Mutations in a minibinder designed against a DUF1934 protein

A phenylalanine on one strand of the target, a DUF1934 domain-containing protein from Fervidibacillus, lies against the starting binder's second helix. The surrounding site is mostly strands, rich in methionines and aromatic residues. All structures here are modeled, and every effect on binding is a prediction rather than a measurement.

Target: MSNLGIPVKITLHTRMEQEGNIENMELILFGKFYEKGSTSYLIYDEIKEEGTVRTIVKYQKETLQIIRKGAVNMRLAFQREGKSGGSLQTNVGTFLLQTVTDSLKFHWDQKIKQGIIKINYQFFMEQMEVGYYQLSFTFKEAQLP

Starting binder: MSPRQRRAFRRFARRMRKKYKSGGPPSDWSEDDLAEARRILSPGYDEAMGYDDEDDEDDEDDE

In silico complex, binder last:
């Protein structure tokens, strides 16, 4: 992590819905938030059995990108009320990803050092629907563990 | 993508949802699961499966 960011505690809630099935997951993560120019970044690492995965959530000009690097290699873009794309690189080749985003919210409150990112979207892999996802990142300034 | 491939992928996605509790996003899938996804999504799937009655499997819900 660079020393330019604010250390944050991140609560990531994921709700996925497909064919009447609903799955929920909540993760507590620690990372950094910073702004450079007109771009905002939320960055955190996950230690998985396959190795470390760094996730970068980049917000600029009403678009958002999620980039995962390391043991997972993925890029996924989101445009408010629009279609966007991405890719998942694997040992059996690259899968093309698509999103159809219903809502995209980003807010950082500089006074209280807290922020929120919400993304609601349909997720596709090679033009086949995987499911409907609702992501909610809430993050606040904290001492890193 | 053919109608048979679409049905096959839907069944596959249901299996992934049951196998992976967090909703089974593709970035969490194992190498073997990703290879199966590749096979189902390939242009030659219908010929490889030999046009039998795979439609009957859409109603089965294996645990």
């Amino acid at each position: 992590m660079s020393n330019l960011g604010i250390p944050v505690k991140i609560t990531l809630h994921t709700r996925m819905e497909q064919e009447g099935n609903i799955e929920n997951m909540e993760l507590i993560l620690f990372g950094k938030f910073y702004e450079k120019g007109s771009t905002s970044y939320l960055i955190y690492d996950e230690i998985k059995e396959e190795g470390t995965v760094r996730t970068i959530v980049k917000y600029q000009k009403e678009t958002l990108q999620i980039i995962r690097k390391g043991a997972v290699n993925m890029r996924l873009a989101f445009q408010r009320e629009g279609k966007s794309g991405g890719s998942l690189q694997t040992n059996v080749g690259t899968f093309l990803l698509q999103t159809v985003t219903d809502s995209l919210k980003f807010h950082w409150d500089q006074k209280i050092k807290q922020g929120i990112i919400k993304i609601n979207y349909q997720f596709f892999m090679e033009q086949m629907e995987v499911g409907y996802y609702q992501l909610s990142f809430t993050f606040k300034e904290a001492q890193l563990p | 993508m053919s109608p048979r491939q679409r049905r096959a992928f839907r069944r596959f996605a249901r299996r992934m949802r049951k196998k992976y509790k967090s909703g089974g996003p593709p970035s969490d899938w194992s190498e073997d699961d990703l290879a199966e996804a590749r096979r189902i999504l390939s242009p030659g799937y219908d010929e490889a499966m030999g046009y039998d009655d795979e439609d009957d499997e859409d109603d089965e819900d294996d645990e």

Each variant is compared with the parent, the best design up to that point. Mutations are always in the binder, and the residues they contact belong to the target.

K21->Y + S27->D changes loop residues that respectively graze target E23 and hydrogen-bond to target R68. The predicted effect is weaker binding. The variant has no reliable pose, so although aspartate could in principle pair with R68, neither mutation can be judged alone.

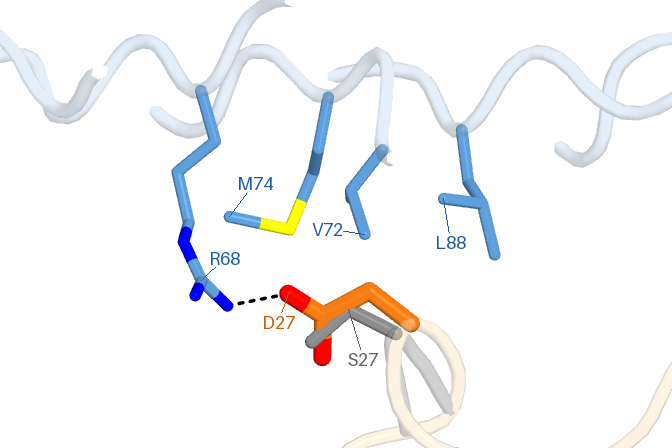
S27->D near target R68, V72, M74 and L88, with the old side chain gray, the new one orange and target residues blue. In every panel, a dashed line is a polar contact in that particular model; the text follows the consensus of the predictions, so the two can differ.

L34->V shortens a second-helix residue that rests on target T90 and F95. The prediction is strongly unfavorable, and the binder's placement becomes uncertain. Valine probably cannot reach as far across this patch, and its branching near the backbone suits a helix less well.

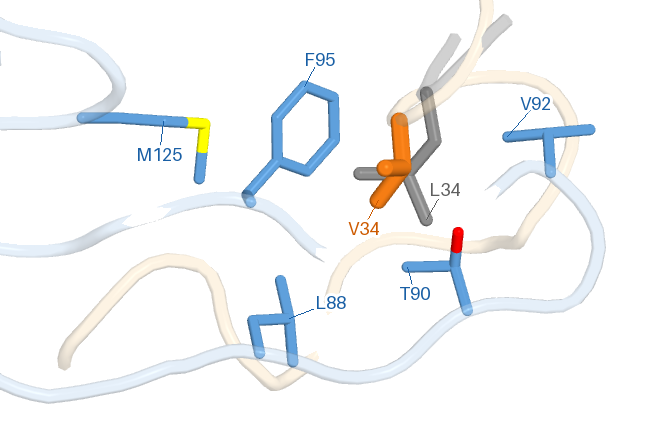
L34->V near target L88, T90, V92 and F95.

L34->I + R38->I alters the same leucine and an arginine one turn along, which lies on target F95 and hydrogen-bonds to the backbone of V92 and T94. Modeling predicts much looser binding, with no dependable pose. Isoleucine cannot make those side-chain hydrogen bonds, but the altered shape at position 34 may matter too.

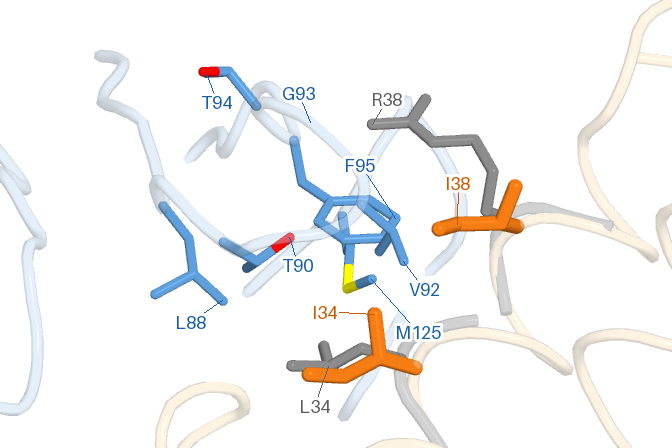
L34->I + R38->I, laid onto the parent's pose, near target T90, V92, T94 and F95.

R6->L replaces a first-helix arginine that lies against target M128. Predicted recognition is poorer than in the parent. Leucine would seem a reasonable partner for methionine, but the complex is too uncertain to explain the loss.

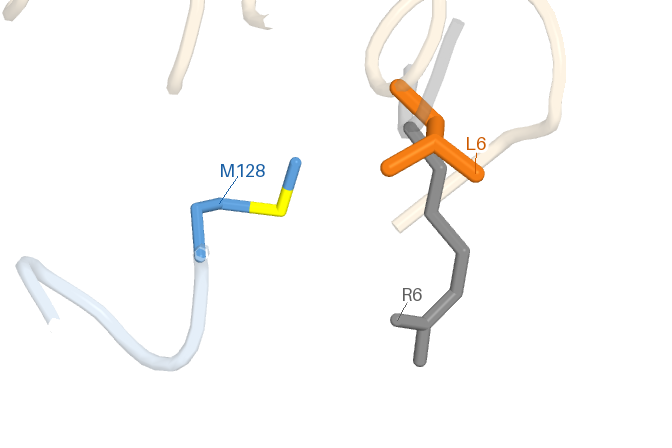
R6->L beside target M128.

S27->T + L34->K changes the serine bonded to target R68 and the leucine on T90 and F95. A large impairment of binding is expected, and no clear pose emerges. Threonine keeps a hydroxyl, whereas lysine brings charge to a largely nonpolar contact, making it the likelier cause, though an unproven one.

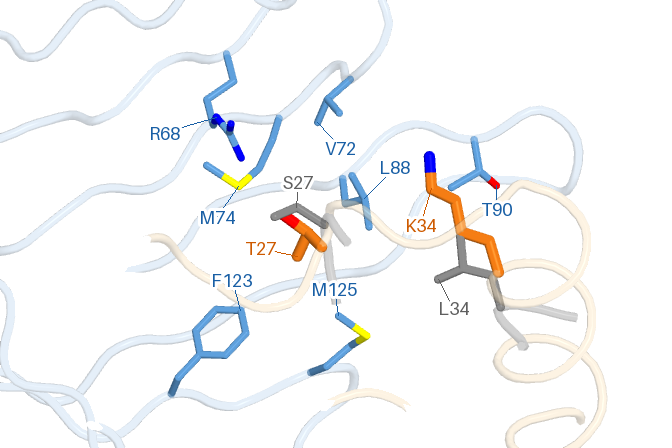
S27->T + L34->K near target R68, M74, L88 and T90.

R6->E reverses the charge of the residue beside target M128. This binder is expected to engage the target about as tightly as the parent, which is retained. Glutamate still packs against M128, suggesting that the contact needs no positive charge.

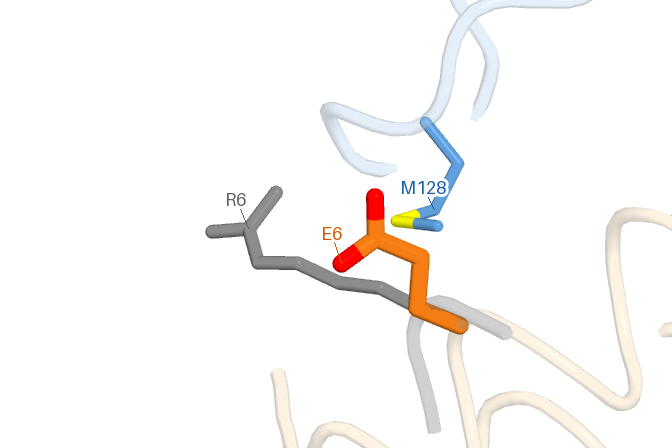
R6->E beside target M128.

G23->F adds a ring to a loop glycine whose backbone hydrogen-bonds to target Y133. The predicted effect is that binding weakens. No trustworthy pose results; the loop may need glycine's flexibility here, or lack room for the ring.

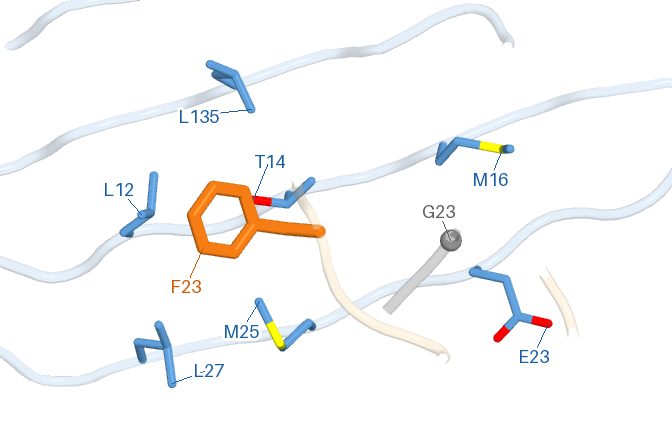
G23->F, laid onto the parent's pose, near target L12, T14, M16 and M25.

F9->R replaces a first-helix ring that packs against target M128. The computed effect is highly unfavorable, leaving the binding mode unresolved. A charged side chain is probably a poor substitute for an aromatic face against methionine.

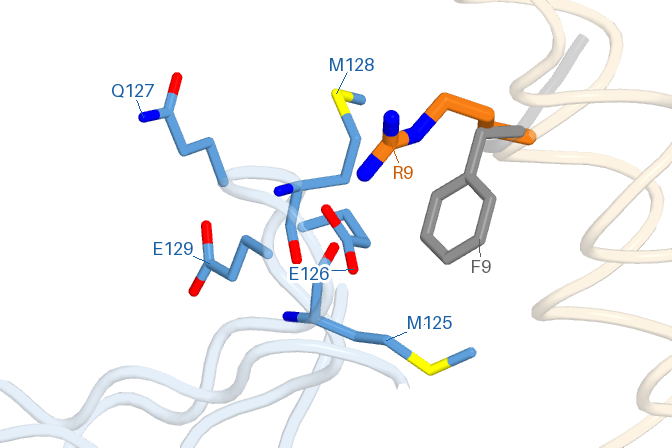
F9->R near target M125, E126 and M128.

S27->F + W29->L changes the loop serine bonded to target R68 and the tryptophan resting on target M125. The model predicts looser binding and cannot place the variant with confidence. Losing either the hydroxyl or the broad indole ring could be responsible.

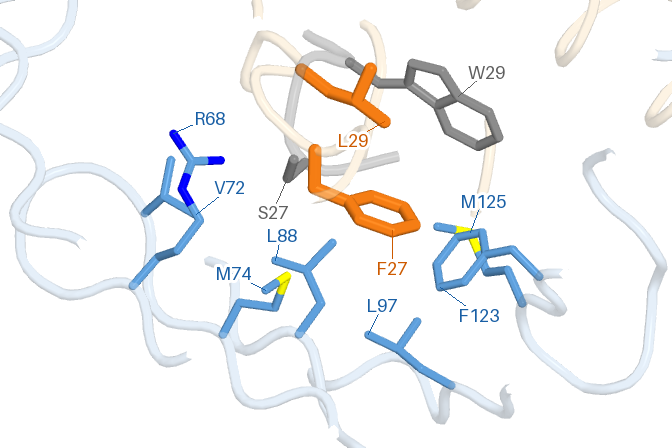
S27->F + W29->L near target R68, M74, F123 and M125.

A37->K lengthens a small second-helix residue that touches target F95. Recognition is predicted to be far poorer than in the parent. There is no settled pose, but a long, charged side chain plausibly keeps the helix from lying close to the ring.

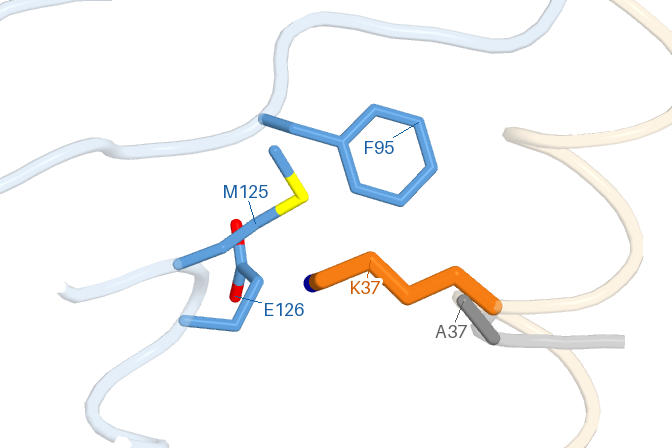
A37->K near target F95, M125 and E126.

R6->Q + R17->Y changes the neighbor of target M128 and a first-helix arginine that packs on target M16 and N21 and hydrogen-bonds to Q18. The computed result is no real change in binding, so the parent stays. Q6 only brushes M128, while Y17 lies on M16, E23 and M25 and bonds to the E23 backbone. Binder R10 gains contact with target Q18, and binder R14 trades its salt bridge to E19 for packing on N21. Gains and losses may simply cancel.

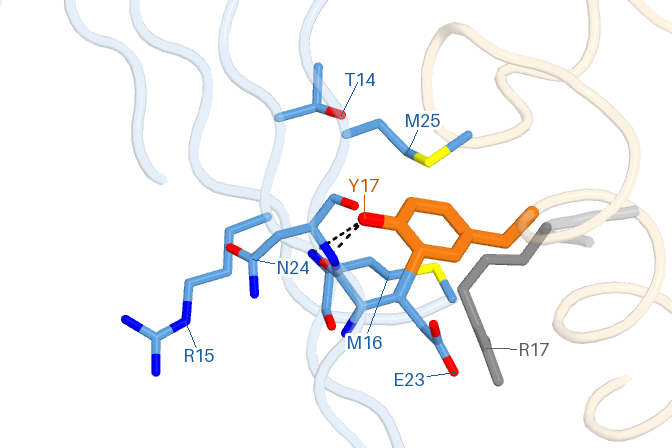
R17->Y near target M16, E23 and M25, with the parent laid onto the variant's pose.

Y20->M + P26->L changes a loop tyrosine with no persistent target contact and a proline that rests on target F123, M125 and V130. This binder is predicted to engage the target more tightly and becomes the parent. M20 lies across T14, M16, E23 and M25, while L26 keeps F123 and M125, leaves V130 and reaches L88 and L97. Binder R17 also gains a salt bridge to target E23. Both new side chains probably cover more nonpolar surface, but their contributions cannot be separated.

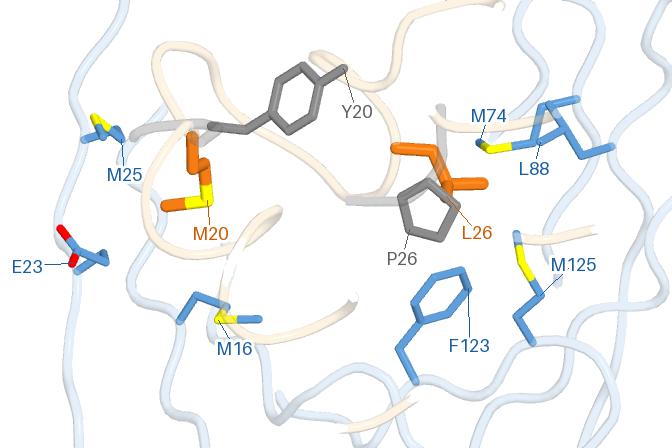
Y20->M + P26->L near target M16, E23, M25, L88, F123 and M125.

R10->Q + R14->L removes first-helix arginines that form salt bridges with target E19. The expected effect is much weaker binding, with the pose in doubt. Neither replacement can balance the glutamate's charge, which suggests that some positive charge is needed here.

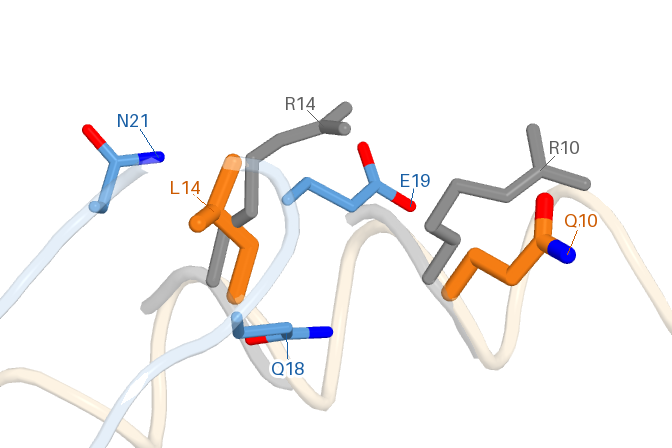
R10->Q + R14->L near target Q18, E19 and N21.

R17->L + L41->R replaces the arginine that bonds to target Q18 and E23, and a second-helix leucine that now touches target F95, M125, E126 and M128. The prediction is very unfavorable, and no credible pose is found. Lost polar bonds at position 17 or added charge among nonpolar neighbors at 41 could each account for it.

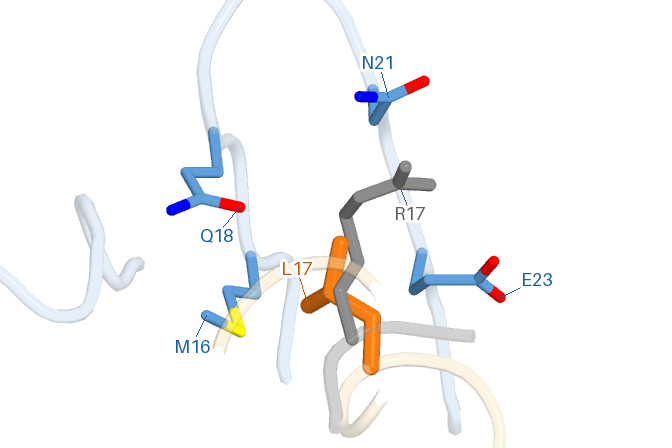
R17->L near target M16, Q18, N21 and E23.

P25->V + E63->P changes a loop proline nestled against target Y121, F123 and Y133, and the terminal residue, which grazes target N21. The modeled complex suggests looser binding. Neither new residue holds a lasting contact, and binder L26, S27 and L41 lose touch with target L97, K48 and M128, respectively. Proline fits well against aromatic rings and stiffens a loop, so its loss is the more plausible cause, though it is not tested alone.

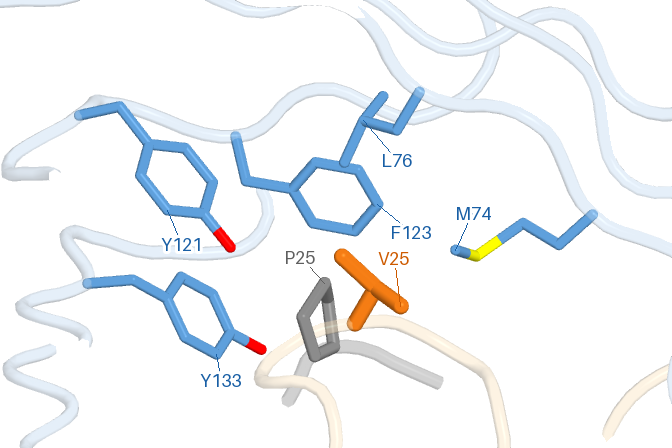
P25->V near target Y121, F123 and Y133.

L34->Q + E63->L changes the leucine on target T90 and F95 along with the terminal residue near target N21. Computed recognition is much poorer than in the parent, without a well-defined pose. Polar glutamine probably suits the patch badly, consistent with the losses in every other variant that replaces L34.

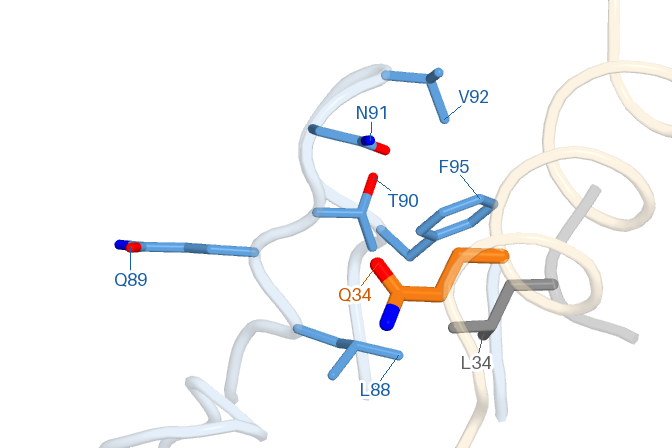
L34->Q near target L88, T90, V92 and F95.

A13->L enlarges a first-helix residue that meets target Q18 through a backbone hydrogen bond. Binding is predicted to improve, and the variant becomes the parent. L13 keeps that bond and packs on target V130, which binder F9 gives up; binder P25 and L41 also lose contact with target Y121 and M128, respectively. Leucine presumably fills space beside the valine well enough to outweigh these losses.

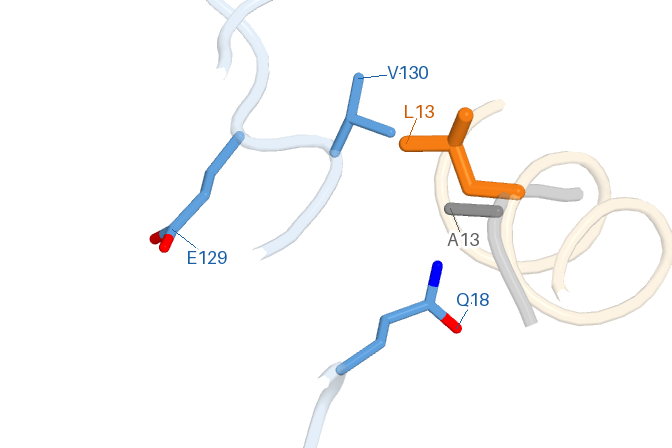
A13->L near target Q18, E129 and V130.

R38->E reverses the charge of the residue that packs on target V92 and F95 and bonds to the V92 and T94 backbone. This binder is expected to engage the target far less tightly than the parent. E38 retains only the contact with F95. Arginine donates hydrogen bonds to backbone carbonyls, which glutamate cannot do, and that probably explains the loss.

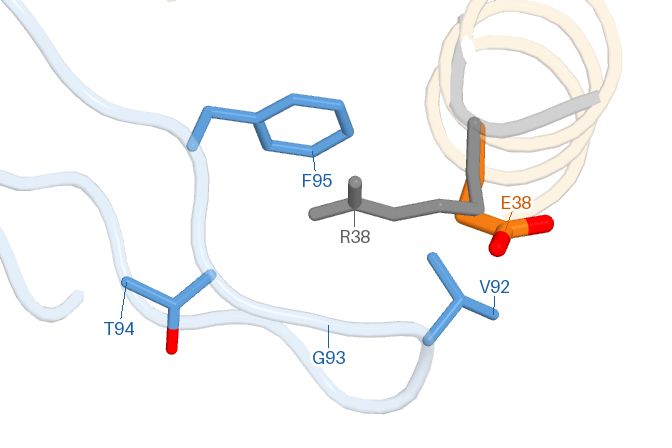
R38->E near target V92, G93, T94 and F95.

G24->F adds a ring to a loop glycine with no stable target contact. The predicted effect is stronger binding, and the mutation is kept. F24 packs against target I66, R68 and L135, and binder K18 comes to rest on target E23. Binder S22 loses a hydrogen bond to target K48, and binder L41 leaves F95. The ring probably covers a largely nonpolar patch that glycine leaves empty.

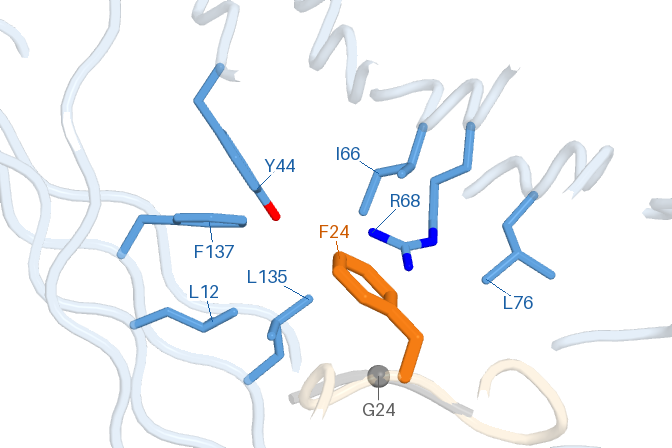
G24->F near target Y44, I66, R68 and L135.

The best design overall carries A13->L + Y20->M + G24->F + P26->L. It is predicted to bind far better than the starting binder, and its interface is modeled with confidence.

Final binder: MSPRQRRAFRRFLRRMRKKMKSGFPLSDWSEDDLAEARRILSPGYDEAMGYDDEDDEDDEDDE

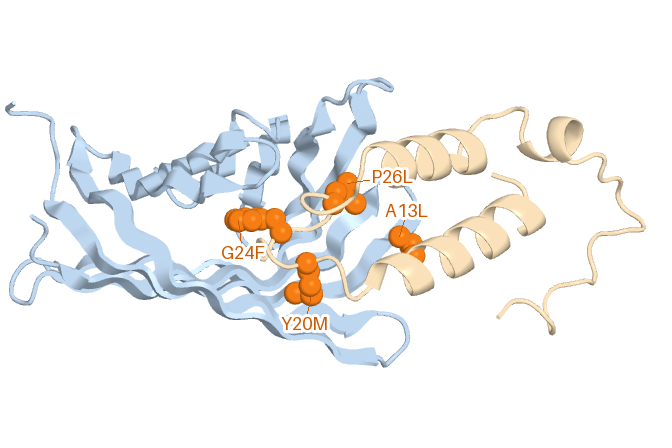
The final complex, with the target pale blue, the binder pale orange and side chains that differ from the start as orange spheres.

The predictions favor nonpolar side chains that reach uncovered surface on the target's strands: binder L13 on V130, F24 on I66 and L135, and the jointly introduced M20 and L26 on the M16 and M25 patch and on L88, F123 and M125. They also favor keeping binder F9 against target M128, P25 against the target's aromatic rings, and L34 with a small residue at 37 near F95. The preferred polar anchors are binder R38 on the backbone of target V92 and T94 and, on the evidence of a paired mutation, positive charge facing target E19. Binder position 6 tolerates glutamate and, alongside Y17, glutamine, but fares worse with leucine.

The predictions argue against charge at binder positions 9 and 37, a shorter or polar residue at 34, and an acid at 38. Added bulk depends on exact placement: phenylalanine is favored at binder position 24 but disfavored next door at 23, where glycine is best retained.